The target was the ImmA/IrrE family metallo-endopeptidase of a Clostridiaceae bacterium: MYERLLSEAEDNDLEVICQPLKGKIKGLYCDKVIVINSNLPTTAEKTCVLAEELGHYYTSCGNIIDTTDTSNRKQEVKARRWAAKRLVPLKSIISAFKASCRNMCEVAEYIGVTEEFLRQAFETYSHIYGIFKEYGRYVIYFDPPGVFEWRENG

The starting binder was an antibody Fv: VH: QVQLLESGGGLVQPGRSLRLSCAASGFNFDFFNMHWVRQPPGKGLEWVSGSDFYGSRTVYADSVKGRFTISRDSAKNSLHLQMNSLRVEDTALYYCAKGDDLGSGYSEFSDVLDIWGQGTMVTVSS VL: AIRMTQSPSSLSASVGDRVTITCRASQSVGSDLNWYQQKPGKAPNLLIYAADLLQSGVPSRFSGSGSGTDFTLTISSLQPEDFATYYCQQVYRQPSTFGGGTKVEIK

Residues are numbered sequentially along each chain, not by an antibody scheme. Binder residues carry the prefix VH or VL, and unprefixed residues belong to the target. Every structure and every effect on binding described here was predicted by computation rather than measured.

The site was largely helical and rich in aromatic and basic side chains. In the starting model, CDR-H1 rested on H127, I128 and Y129, while CDR-H2 met Y58, T59, K78 and R81. CDR-H3 reached from R4, K85 and R86 across to K133 and Y135, and VL lay against the stretch from E134 to G136. Each variant was compared with the parent sequence, the best design up to that point.

The first variant combined VH Y54W and VL Y92F. VH Y54 lay against T59 and K78, with a backbone hydrogen bond to K78, whereas VL Y92 had no stable contact. The modelled interface was essentially unchanged, and the parent was kept. The tryptophan also reached R81 and W82 but lost the hydrogen bond, so gain and loss may have cancelled.

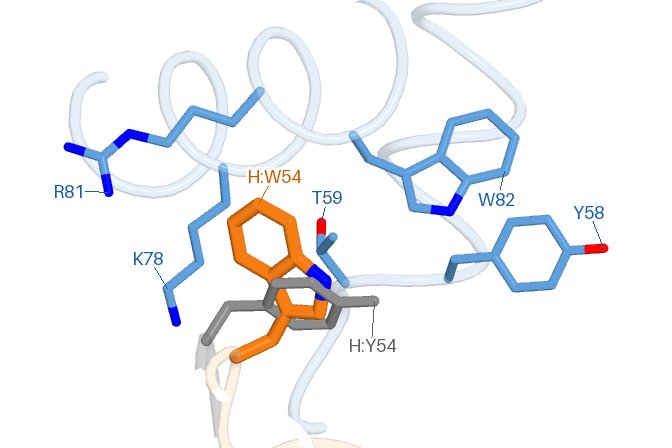
VH Y54W is shown with the old side chain in gray, the new in orange, and target Y58, T59, K78, R81 and W82 in blue. These views use one predicted model apiece and draw its polar contacts as dashes; the discussion ignores those that don't recur across predictions.

VH F53D and VH L102I came next. The phenylalanine rested on R81, and the leucine touched K133 while forming a backbone hydrogen bond to Y135. The modelled interface improved, and both substitutions entered the parent sequence. The aspartate formed salt bridges with R81 and K85, and the isoleucine kept the bond to Y135 while packing against that residue. Charge pairing or a better hydrophobic fit could have been responsible, but the two were not tested separately.

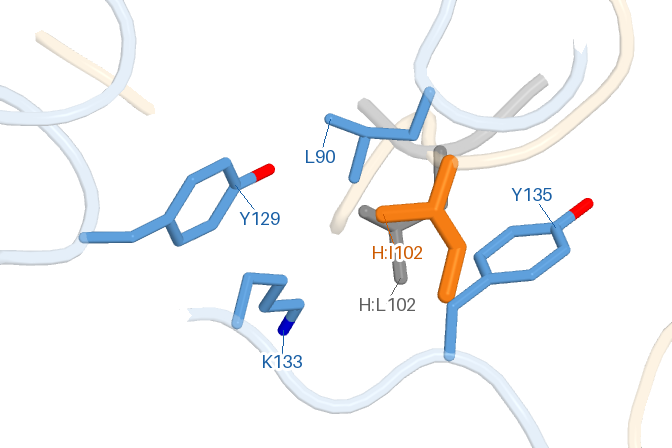
VH L102I is shown with target L90, Y129, K133 and Y135.

Another variant paired VH F32L with VH D101S. VH F32 sat on I128 and Y129, while VH D101 had no persistent partner in this parent. The modelled interface deteriorated sharply, and the pair was dropped. No reliable pose emerged, so new contacts could not be assigned. Leucine may have covered the hydrophobic patch less well than a flat ring, or the aspartate may have supported the shape of CDR-H3.

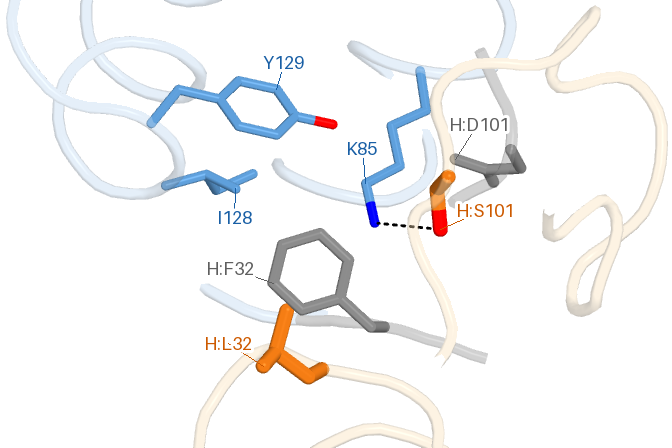
VH F32L and VH D101S appear with target K85, I128 and Y129.

VH S56R and VH S104T replaced two serines. The first touched C61 and hydrogen-bonded to the backbone of Y58, and the second only grazed P89. The modelled interface held level, leaving the parent in place. The arginine bonded to the backbone of Y57 instead, and the threonine found no lasting contact. Trading one hydrogen bond for another probably offered little.

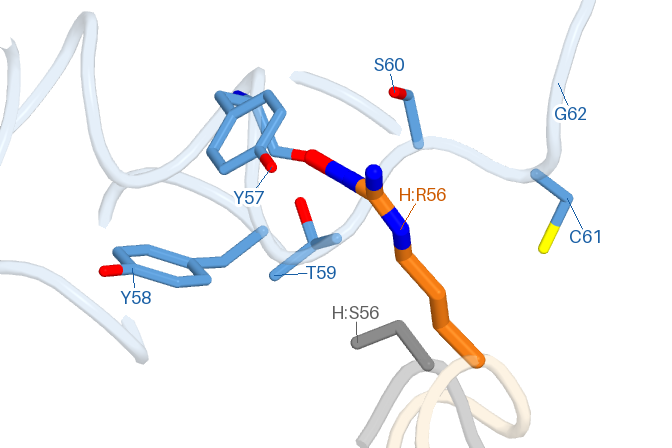
VH S56R is drawn beside the target segment from Y57 to G62.

In the variant carrying VH Y106D and VL V91T, the outgoing tyrosine had leaned on R4, and the valine had no regular contact. There was no appreciable change in the modelled interface, and neither substitution was retained. Neither new residue engaged the target, which suggested that packing on R4 contributed little in this parent. Placing an acid near that arginine did not produce a salt bridge.

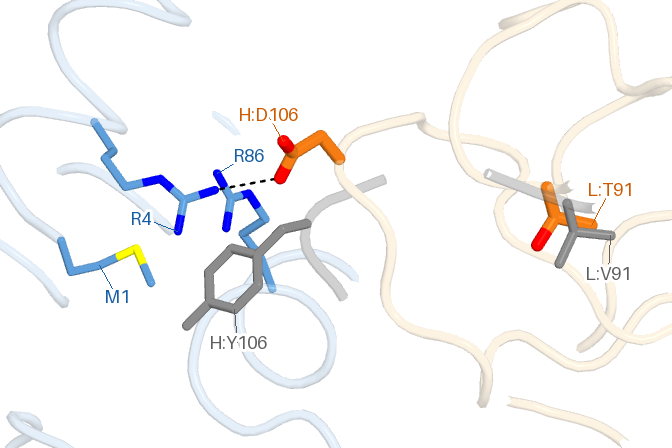
VH Y106D and VL V91T are shown with target M1, R4 and R86.

VH G55S and VH S104Y altered residues that brushed G62 and P89, respectively. The modelled interface stayed about the same, so the parent stood. The serine just reached C61, and the tyrosine made no stable contact despite its size. Neighbouring CDR-H2 residues gained backbone hydrogen bonds to R81 and K78, without an evident net benefit.

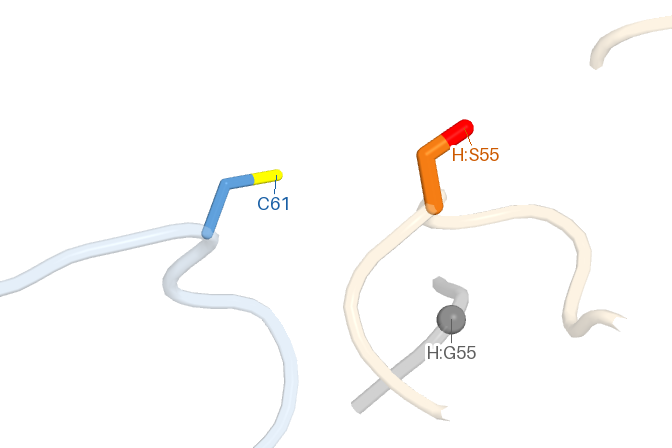
VH G55S is drawn with target C61.

VH G103D was then tried with VL Y49R. The glycine lightly touched K91 and Y135, while the framework tyrosine lay on Y135 and hydrogen-bonded to the backbone of G136. The modelled interface deteriorated, and the variant was set aside. The arginine lost both of the tyrosine's interactions and brought a positive charge close to K133. That was a plausible cause, although the aspartate, which only skimmed K91, might also have restricted the loop.

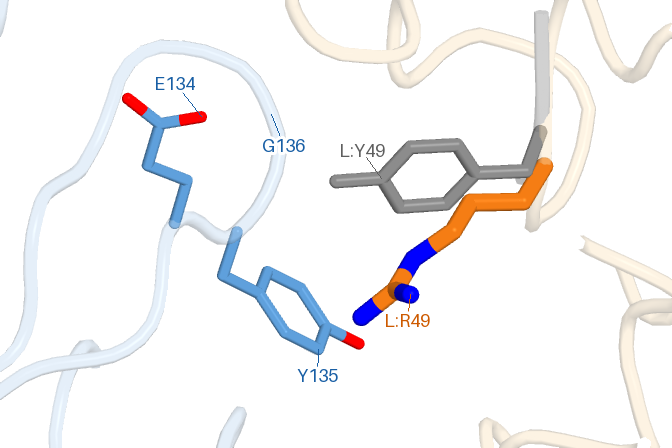
VL Y49R appears with target E134, Y135 and G136.

The next pair was VH S104D and VL L53F. The serine had glancing contact with P89, and the leucine covered Y135 and G136. This pair improved the modelled interface and was carried forward. The aspartate remained at the margin, whereas the phenylalanine kept the leucine's contacts and extended to K91. Broader packing by the ring seemed the likelier explanation, though an added acid near a basic surface could also have helped.

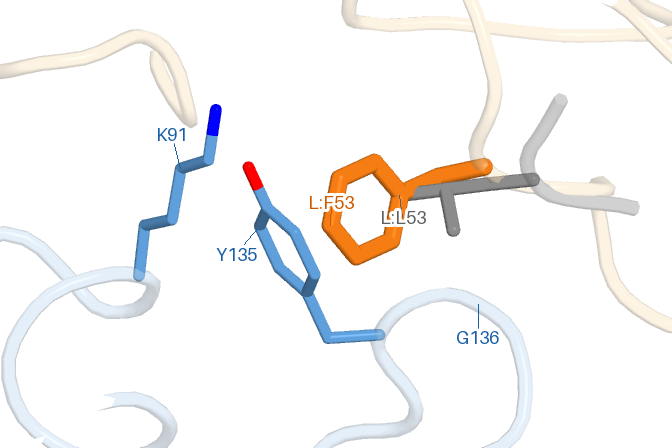
VL L53F is shown with target K91, Y135 and G136.

VH D52E and VH D53F changed adjacent residues, the latter back to its starting identity. VH D52 had no consistent contact, while VH D53 held the salt bridges to R81 and K85. The modelled interface improved, giving a new parent sequence. The pose shifted, and the phenylalanine now lay against W82, K85 and R86 instead of its original partner, R81. VH F31 gained K85 and T124, and VH N28 reached I128, while some contacts with Y58 and Y129 were lost. Lysine and arginine have long aliphatic stems that can support a ring, and such packing apparently outweighed the salt bridges in this pose. The glutamate did not engage the target but may have helped reposition the loop.

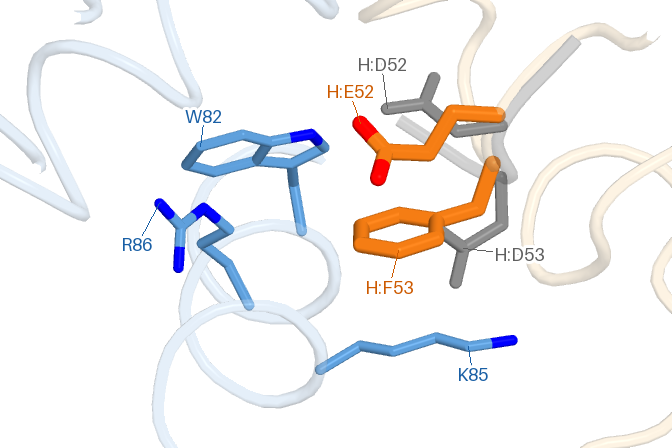
VH D53F and VH D52E are shown with target W82, K85 and R86, with the old binder laid onto the new pose.

VH F31D and VH F53Q exchanged two rings for polar side chains. VH F31 contacted R81, K85, T124, Y125 and I128, with a backbone hydrogen bond to K85, and VH F53 occupied the patch at W82, K85 and R86. A large deterioration of the modelled interface followed, and the parent was retained. In a shifted pose, the aspartate formed a salt bridge with R81, and the glutamine scarcely reached K85. The ion pair probably could not replace so much packing, although each substitution's share was unresolved.

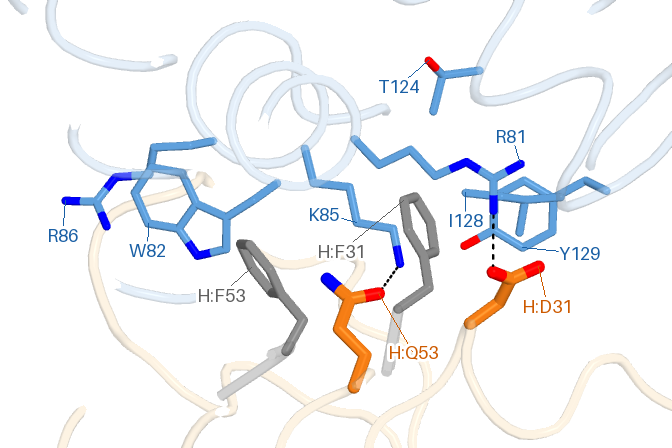
VH F31D and VH F53Q appear with target R81, W82, K85, R86, T124, I128 and Y129.

VH F53I, accompanied by VH S107T, again replaced the ring on W82, K85 and R86. The serine had no settled contact. Here the modelled interface deteriorated, and both were discarded. Isoleucine kept W82 and K85 but missed R86, and VH Y54 and VH S56 lost their packing on W82. Since the threonine remained unengaged, the likely lesson was that this pose needed the ring's shape as well as its hydrophobicity.

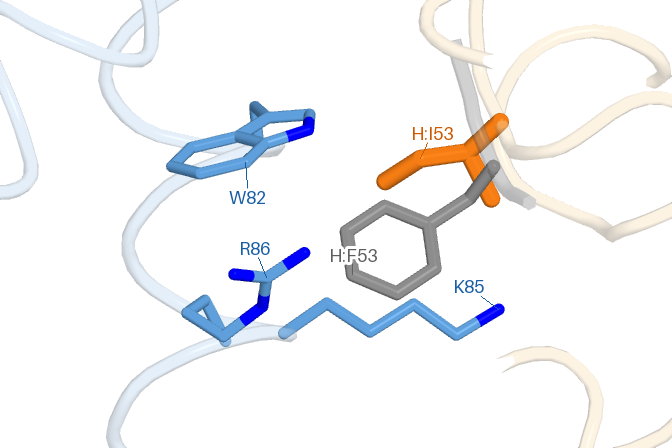
VH F53I is drawn with target W82, K85 and R86.

A further variant carried VH F32W and VH I102S. The phenylalanine lay on I128 and Y129, and the isoleucine now touched Y135 only lightly. The modelled interface deteriorated severely, so neither was adopted. The tryptophan kept both partners and the serine made a backbone hydrogen bond to Y135, but VH N28 lost I128 and VH F31 lost its packing on K85 and T124. The bulkier ring may have displaced CDR-H1, or removing the isoleucine may have loosened CDR-H3.

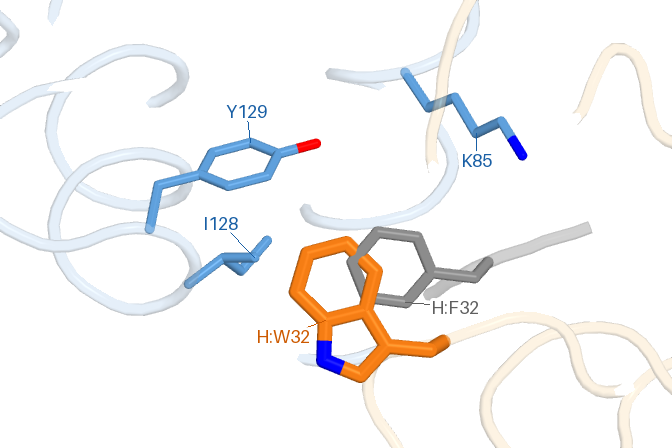
VH F32W is shown with target K85, I128 and Y129.

VH S56N was combined with VH D101E. In this parent the serine nestled against Y58 and W82 and hydrogen-bonded to W82, while the aspartate grazed K85, L90 and Y135. With these substitutions the modelled interface deteriorated, and the parent stayed. The pose moved, leaving the asparagine on T59 and the glutamate on K85, and CDR-H1 again lost contacts with K85, T124 and I128. Either longer side chain could have disturbed a close fit.

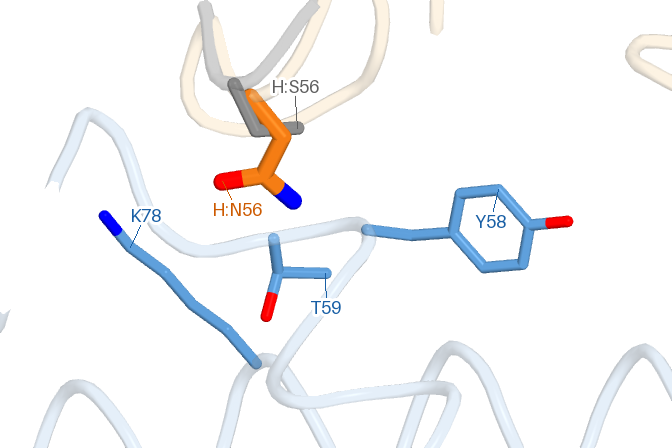
VH S56N appears with target Y58, T59 and K78, with the old binder superposed on the new pose.

VH G105Y and VH L113F both lay in CDR-H3. The glycine made a backbone hydrogen bond to K91, and the leucine had no sustained contact. The modelled interface improved, and both were kept. The tyrosine packed against M1, R4, R86 and L87 and hydrogen-bonded to the backbone of M1, while VH Y106 regained R4. Covering this additional surface was the probable benefit, although VH F113, still without a target partner, could have acted indirectly.

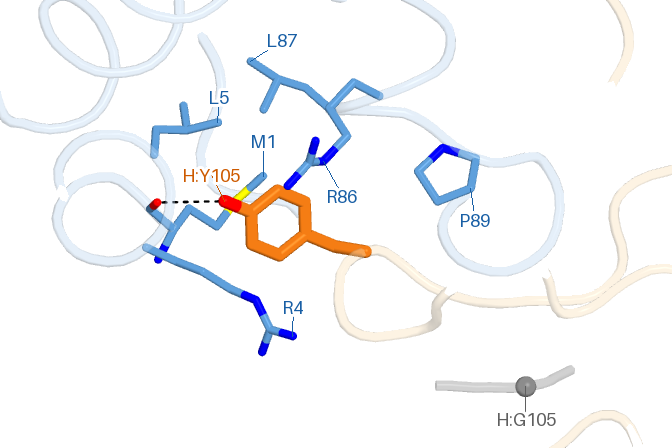
VH G105Y is shown with target M1, R4, L5, R86, L87 and P89, with the old binder laid onto the new pose.

That variant was the best design overall: VH: QVQLLESGGGLVQPGRSLRLSCAASGFNFDFFNMHWVRQPPGKGLEWVSGSEFYGSRTVYADSVKGRFTISRDSAKNSLHLQMNSLRVEDTALYYCAKGDDIGDYYSEFSDVFDIWGQGTMVTVSS VL: AIRMTQSPSSLSASVGDRVTITCRASQSVGSDLNWYQQKPGKAPNLLIYAADFLQSGVPSRFSGSGSGTDFTLTISSLQPEDFATYYCQQVYRQPSTFGGGTKVEIK

It differed from the start by VH D52E, VH L102I, VH S104D, VH G105Y, VH L113F and VL L53F. Its modelled interface had improved greatly and was predicted with confidence.

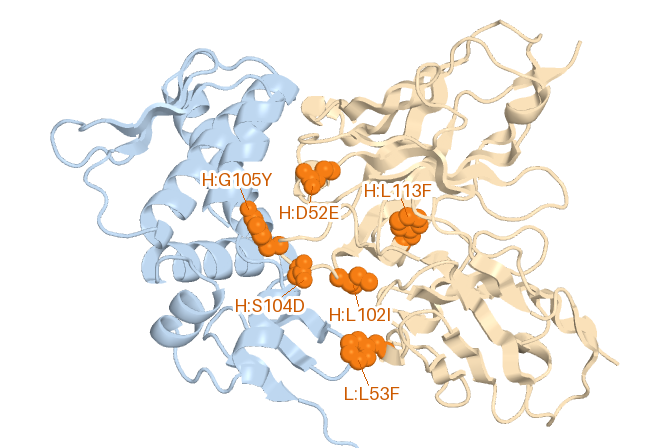
The whole final complex is shown with the target in pale blue, the binder in pale orange, and side chains that differ from the start as orange spheres.

Against this target, the predictions favored aromatic packing, even around basic residues. The core of the interface comprised VH F31 between K85 and I128, VH F32 on I128 and Y129, and VH F53 on W82, K85 and R86, although aspartate at VH position 53 had suited an earlier pose. VH Y54 covered T59 and K78, where tryptophan was also tolerated. VH Y105 extended the interface toward M1, while VL Y49 and VL F53 held the edge at Y135 and G136. Polar support came from the small VH S56 beside W82 and from VH D100, never varied, which paired with Y129 and K133.

Because substitutions came in pairs, the cautions remained inferences. The predictions disfavored making VH F31 and VH F53 polar together, replacing the latter with isoleucine, and introducing a positive charge near K133. They also disfavored variants that resized VH F32 or lengthened VH S56 and VH D101 together. Added bulk fared best where a ring could reach unoccupied surface while leaving the CDR-H1 contacts intact.